The target is a DUF302 domain-containing protein: MKRLMTAAAAALIAATPALADFEERRSTDDVATVMDRLEAAVNTAGATVFARVNHGAGAVSVDMELVDAELLVFGNPMLGTPALQDDIRAGLMLPLRVLVYADGEGSVITWETPEGMFDGLEIAAEAPYLERMNGALNNLTAAAAGE

The starting binder is a nanobody, numbered sequentially along its chain: EVQLLESGGGLVQAGDSLRLSCAASGRTFLFEAMGWFRQAPGKEREFVAAIDLFSGSTYYADSVKGRFTISRDNAKNTVYLQMNSLKPEDTAIYYCAAELLFGSSDRYYPGSYNYWGQGTQVTVSS

The two are predicted to dock like this:
């Protein structure tokens, strides 16, 4: 009996790599405020906002409950095109996306790492655009958090 | 809003050293790279050195390679240019510049840089 419980615990520890694919930051501000800052930072940095999707408003429109949640879809072809040249299927994962949702008294800002986003594609681990995407996401989400 | 403020220029003798500083303020989260350019009277502005703020990779003009070192403070809002073995031809106004996140990443090209400081004079007498 004790041996089976020990084996299950070890397997669970080994099975947590999925947490490495998502990053997050927290803010004490509400979703709309954080999203407004994120959108402004994206525009000021010279990227394009392609969509701002309000999941909360979507839920209200069908009389369902959801915490406040909004998605920003944004990018710049200078950054995204090299990934598409290496593997056109990267177009399923681009443009970049950041989600902000309510959690307790504040908000969580979350995004998928570029490495996780392109997992299974013909994208080299050392591709320079991965570092650029990571840097941009970290800087822009920090600005959104009010940091 | 965004400001780049150079300091550390002055008058020195050939063979001396100087250290330039560039303090960045405002919305510095916008920067992917920072660099140094210089302009002597009657000449075009020329590239000196740059540093990638994400990777730490450094870039140098051939004329300064081995003599100048670009670096940054861990606080990430200040870059430095250590200039050793100075020569009279290094005499120029030195400008700090910053490149936004989604630019061309051509570190050597002045048109890639979106923000510029006011400049600091370096004069090397023989």

All structures and outcomes here are computed predictions about the binding interface, not measurements.

## Position 104

What does S104L do in the binder's CDR3, where serine only grazes target M78?

It is expected to help greatly, and this design becomes the parent sequence. Leucine finds no steady partner, so its own contacts do not explain the gain. Elsewhere, binder F29 gains target T44 and L140, and the binder's F31 backbone hydrogen-bonds to target N139. Binder F102 loses target L140, and binder S105 loses its hydrogen bond to target R132.

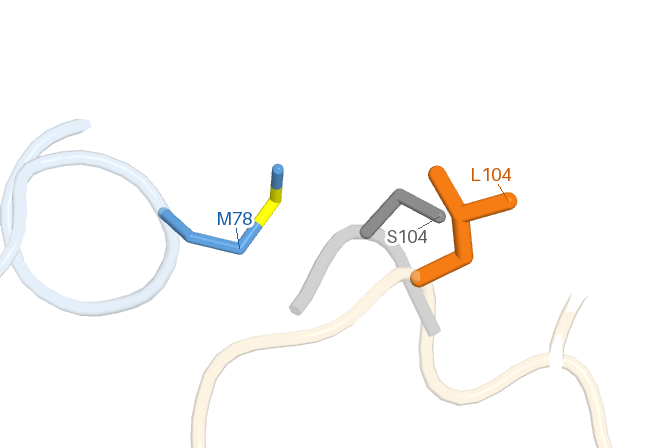
S104L near target M78, with the old side chain gray, the new one orange and the target blue. In every panel, a dashed line is a polar contact in that particular model; a bond that most other predictions lack is treated as absent in the text.

## Positions 31 and 54

Binder F31 bonds to target N139 through its backbone, and binder F54 lies against target N134, G135 and N138. What follows from F31I/F54I?

The pair is expected to hurt badly. The backbone bond survives, but I54 keeps only target G135. Isoleucine probably covers this helix less well than a flat ring, though F31I may also contribute.

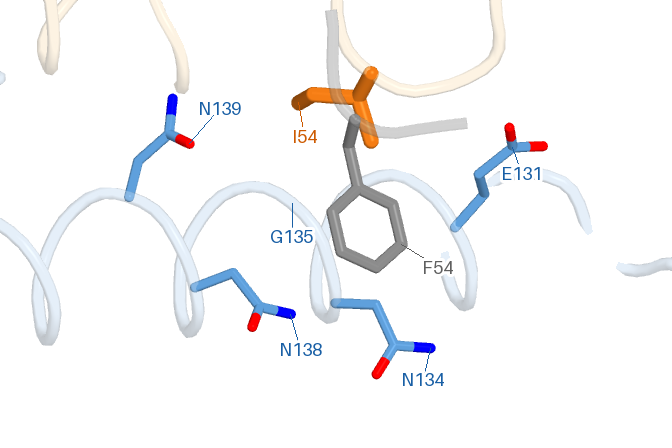
F54I with target E131, N134, G135, N138 and N139.

## Positions 27 and 54

How does R27N/F54Y fare, replacing an arginine that rests on target T44 and adding a hydroxyl to the ring over target G135?

This design is also expected to hurt considerably. Y54 preserves the ring's contacts while N27 scarcely reaches target T44, which casts suspicion on the shorter side chain.

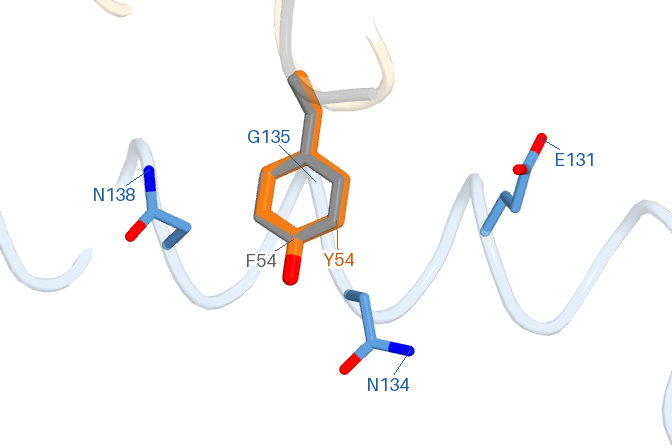
F54Y with target E131, N134, G135 and N138.

## Position 27

What if R27N comes alone, altering just that contact with target T44?

By itself it is expected to hurt sharply. Asparagine again only brushes the threonine, suggesting that arginine's reach, or perhaps its charge, matters here.

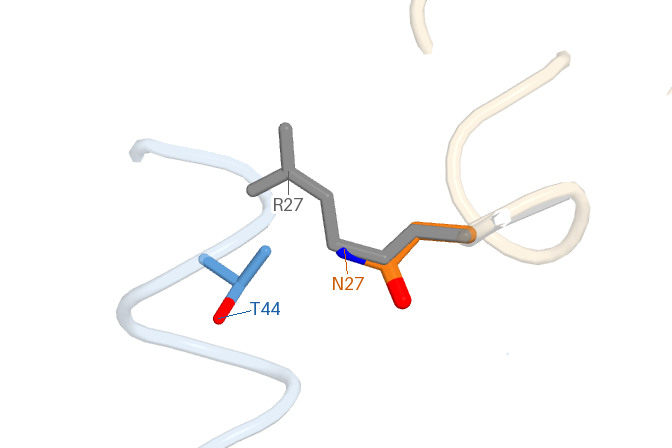
R27N beside target T44.

## Position 102

Binder F102 nestles among target A45, A47, N76, L79 and A136. What does F102R bring?

The substitution is expected to hurt severely, and the binder can no longer be placed reliably. The likely cause is that a charged group suits this largely nonpolar pocket poorly.

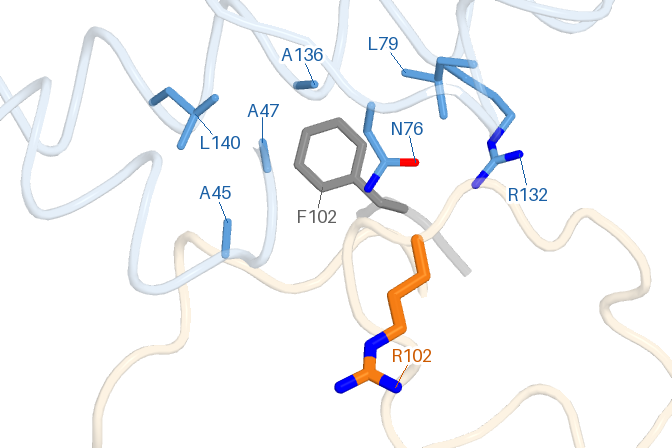
F102R laid onto the parent's pose, among target A45, A47, N76, L79, R132, A136 and L140.

## Positions 27 and 30

What about R27N/L30V, where both old residues touch target T44 and the leucine also meets target A45?

It is expected to hurt, though less than R27N alone. V30 keeps the leucine's partners and N27 now rests on target T44, so valine may partly offset the loss of arginine.

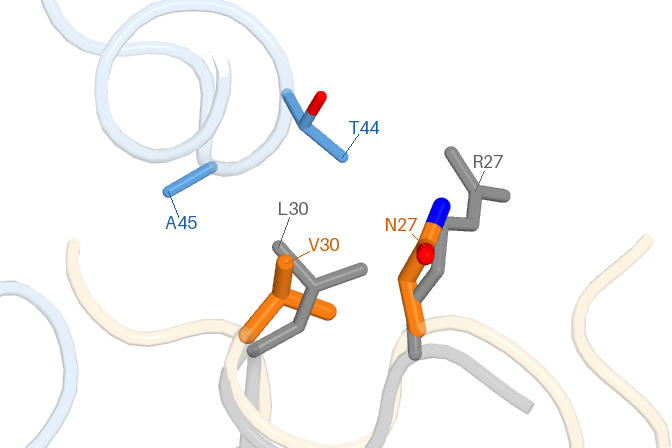
R27N/L30V beside target T44 and A45.

## Positions 54 and 100

Binder F54 covers the helix around target G135, while binder L100 skims target R132. How does F54Y/L100G turn out?

Together they are expected to hurt greatly, leaving no dependable model of the complex. Tyrosine fits in an earlier design, so glycine may be loosening CDR3, but it is not tested alone.

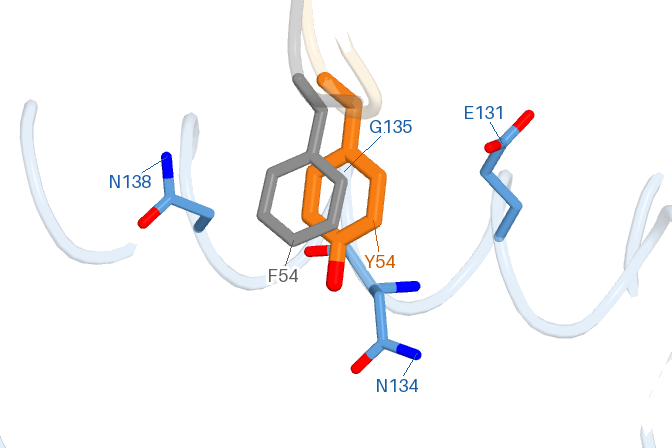
F54Y laid onto the parent's pose, with target E131, N134, G135 and N138.

## Positions 54 and 101

What happens with F54W/L101Q, which changes that same ring and a leucine lying against target A136, N139 and L140, its backbone bonded to target R132?

This pair is expected to hurt badly, and the binding geometry becomes uncertain. Glutamine may be too polar for the leucine's site, tryptophan too bulky for the ring's, or both.

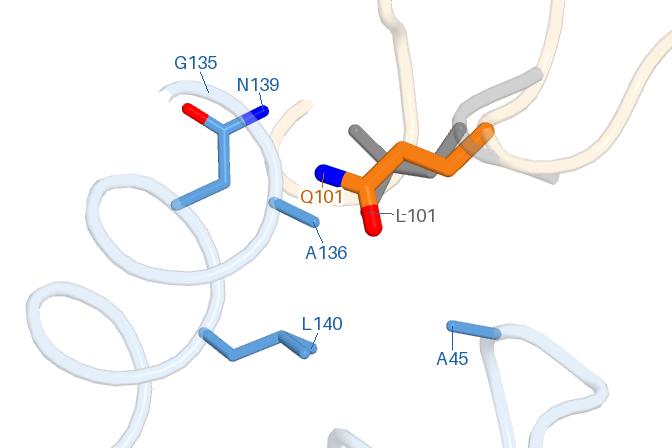
L101Q laid onto the parent's pose, with target A45, G135, A136, N139 and L140.

## Positions 30 and 55

Binder L30 touches target T44 and A45, and binder S55 sits against target E131 and hydrogen-bonds to it. What comes of L30F/S55T?

These substitutions are expected to hurt heavily. No trustworthy arrangement emerges. Both add bulk, so crowding at either site is plausible.

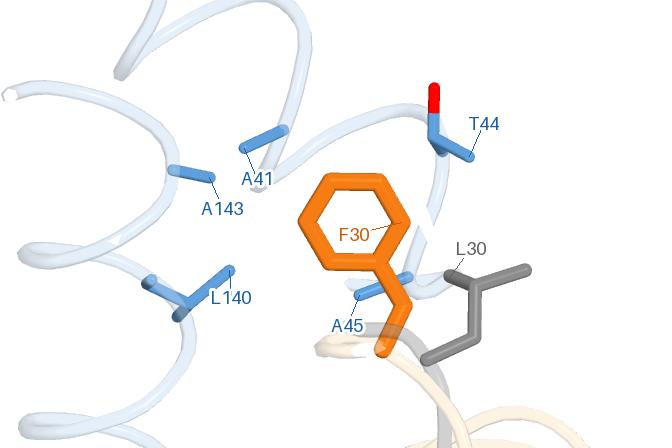
L30F with target A41, T44, A45, L140 and A143.

## Positions 52 and 54

How does D52N/F54I do, given that binder D52 sits near the similarly charged target E131 and binder F54 spans target N134, G135 and N138?

It is expected to hurt a great deal, with the binder's placement unresolved. Both designs containing F54I fare poorly, suggesting that losing the ring outweighs any relief of repulsion.

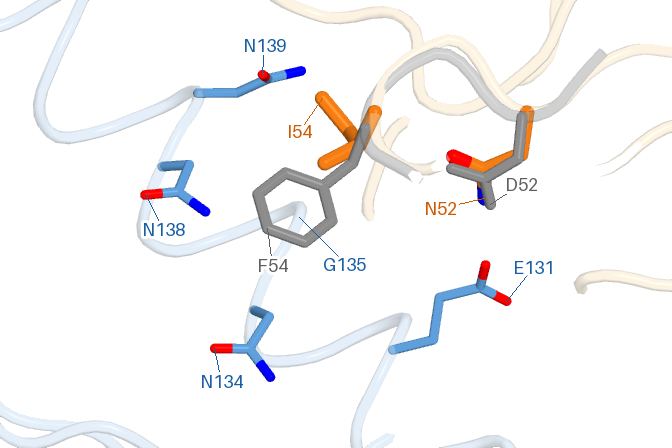
D52N/F54I with target E131, N134, G135, N138 and N139.

## Positions 54 and 99

What does F54Y/E99L do, changing the ring over target G135 along with a CDR3 glutamate that has no steady target contact?

The combination is expected to help and becomes the parent sequence. Y54 keeps the ring's contacts and adds target E131, with which binder S55 trades packing for a backbone hydrogen bond. Binder F102 regains target L140, although binder R107 nears the like-charged target R132. L99 has no lasting contact but could act through loop shape, so neither substitution earns sole credit.

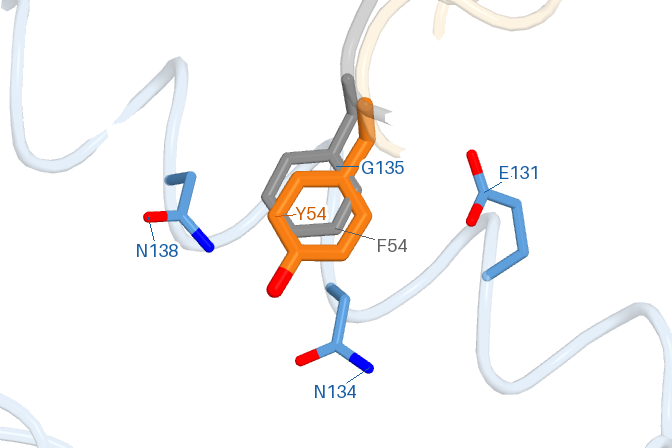
F54Y with target E131, N134, G135 and N138.

## Positions 27 and 29

Binder R27 meets target T44, and binder F29 lies among target A41, T44, L140 and A143, its backbone bonded to target N139. What is the effect of R27H/F29N?

The design is expected to hurt markedly. H27 still touches target T44. N29 keeps the backbone bond and adds a hydrogen bond to the backbone of target E147, but that probably cannot replace the lost aromatic packing.

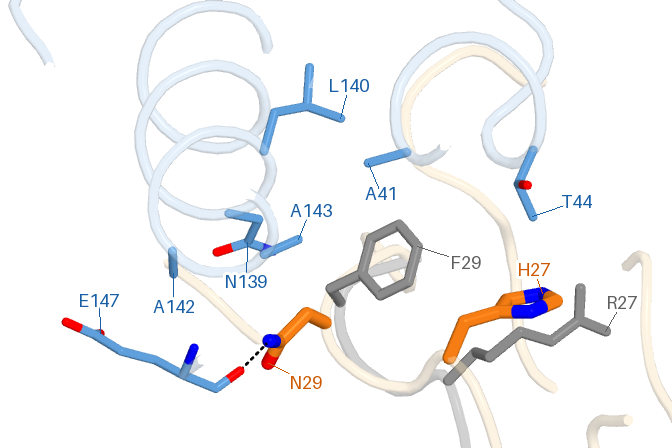
R27H/F29N with target residues including A41, T44, N139, L140, A143 and E147.

## Positions 30 and 54

What if L30T/Y54S puts small polar residues where leucine meets target T44 and A45 and tyrosine covers target E131, N134, G135 and N138?

That is expected to hurt. T30 holds the same partners, whereas S54 only grazes target G135 and N138, making the missing ring the likelier cause.

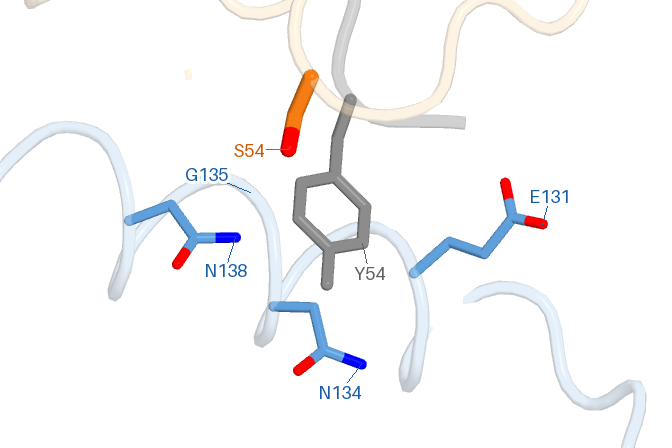
Y54S with target E131, N134, G135 and N138.

## Positions 30 and 104

How does L30G/L104G fare, when the first leucine rests on target T44 and A45 and the second brushes target M78 and R132?

Removing both side chains is expected to hurt severely, and no reliable complex is predicted. The glycines may both sacrifice packing and make the loops too flexible.

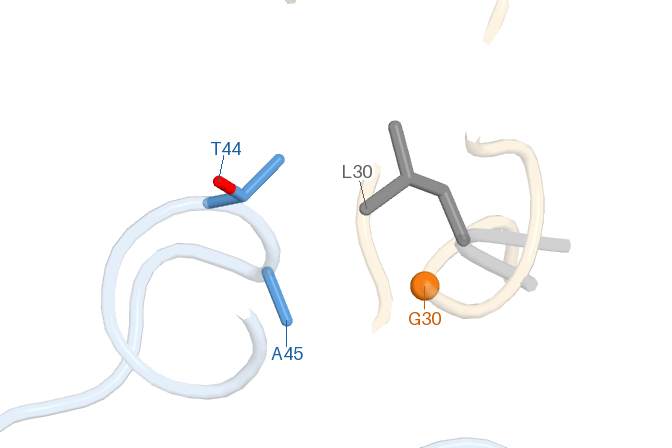
L30G beside target T44 and A45.

## Positions 29 and 100

Binder F29 bridges target A41, T44, L140 and A143, and binder L100 lightly contacts target R132. What follows from F29N/L100K?

This pair is expected to hurt greatly, leaving the docking in doubt. The ring is lost again, and lysine may add repulsion from target R132.

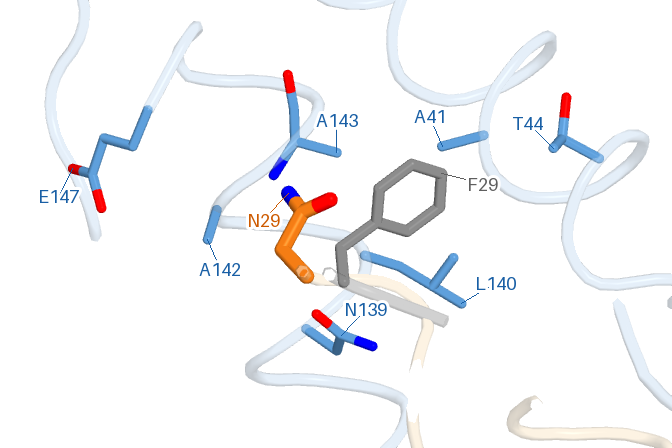
F29N with target residues including A41, T44, N139, L140, A143 and E147.

## Positions 54 and 105

What about Y54F/S105T, which alters the tyrosine reaching target E131 and a serine lying against target R132?

It is expected to hurt. T105 keeps its partner, but F54 no longer meets target E131, and the backbone hydrogen bond between that glutamate and binder S55 disappears. This hints that tyrosine's hydroxyl is useful, although threonine could carry its own cost.

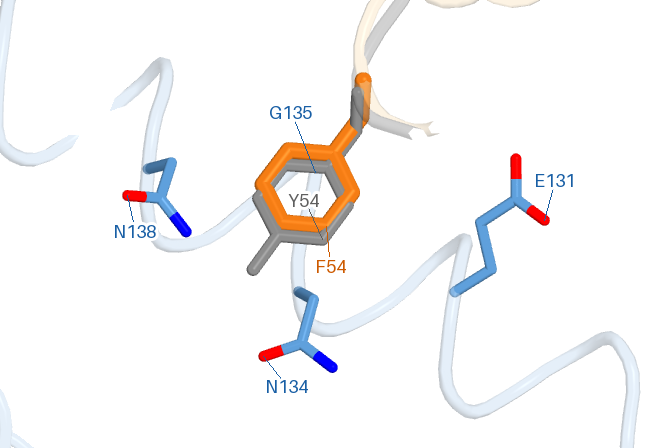
Y54F with target E131, N134, G135 and N138.

## Positions 30 and 52

Binder L30 contacts target T44 and A45, while binder D52 holds a negative charge near target E131. What does L30I/D52Q do?

The pair is expected to help and is carried forward as the parent sequence. I30 keeps the same partners, and neutral Q52 settles against target E131. Binder S55 trades its backbone bond for packing there, and binder R107 is no longer close to target R132. Reduced repulsion is a plausible reason, though isoleucine's share is unknown.

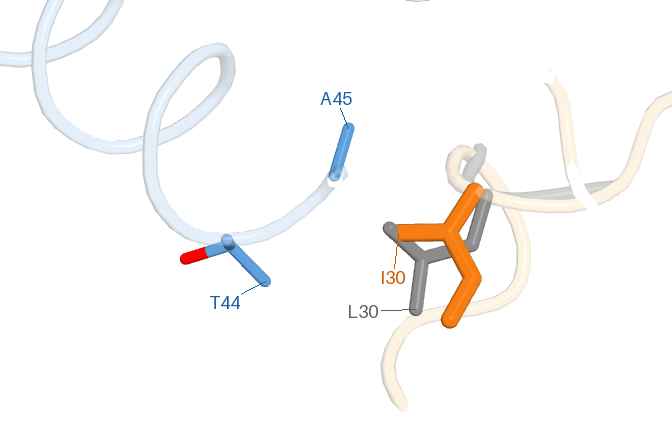
L30I beside target T44 and A45.

## Positions 30 and 105

What happens when I30Y/S105Q enlarges the isoleucine on target T44 and A45 and the serine on target R132?

The change is expected to hurt badly, and the binder's position becomes uncertain. As in the design with L30F, a ring may be too large here, though glutamine could also interfere.

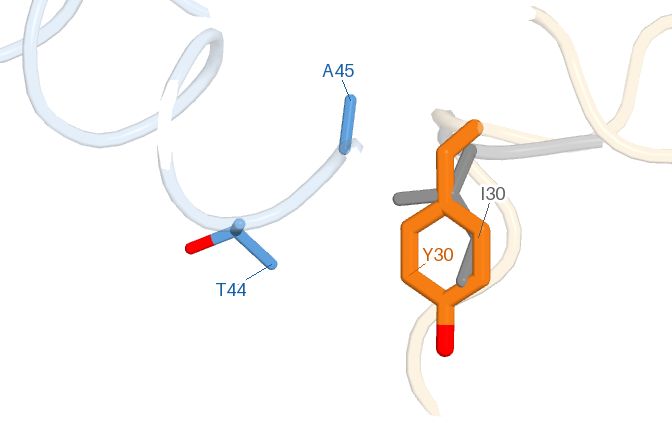
I30Y beside target T44 and A45.

## The resulting binder

The best design carries L30I/D52Q/F54Y/E99L/S104L, which together are expected to help greatly relative to the start: EVQLLESGGGLVQAGDSLRLSCAASGRTFIFEAMGWFRQAPGKEREFVAAIQLYSGSTYYADSVKGRFTISRDNAKNTVYLQMNSLKPEDTAIYYCAALLLFGLSDRYYPGSYNYWGQGTQVTVSS

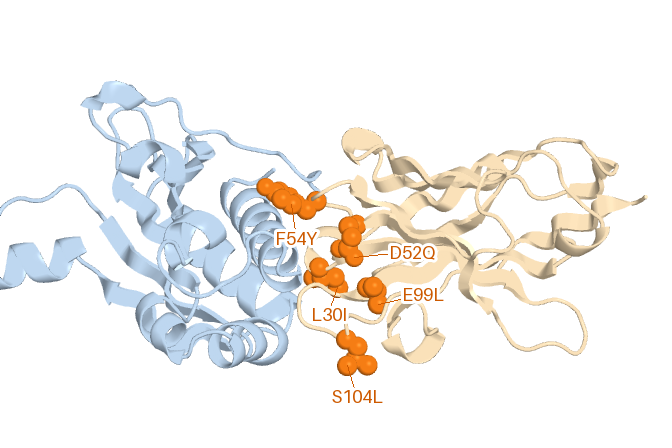
The final complex, with the target pale blue, the binder pale orange and the side chains that differ from the start as orange spheres.

What does this target want from a binder?

The predictions favor hydrophobic side chains against its alanine-rich helices: binder F29 by target A41 and A143, binder L101 on target A136, and binder F102 among target A45, L79 and L140. They also favor a long arginine at binder position 27, a medium aliphatic residue at 30, and leucine over serine at 104, despite its scant contact. Binder position 54 appears to suit tyrosine or phenylalanine, lying over target G135.

Polar contacts complete the modelled interface. The backbones of binder F29 and F31 bond to target N139. Target R132 forms a salt bridge with binder E32 and bonds to the backbones of binder L101 and G103, while target E131 is met by the binder's neutral Q52 and S55.

The predictions most directly disfavor arginine at binder position 102 and asparagine at 27. Paired substitutions also suggest avoiding polar residues at 29 or 101, rings at 30, loss of the ring at 54, glycine in place of the loop leucines, and like charges beside target E131 or R132.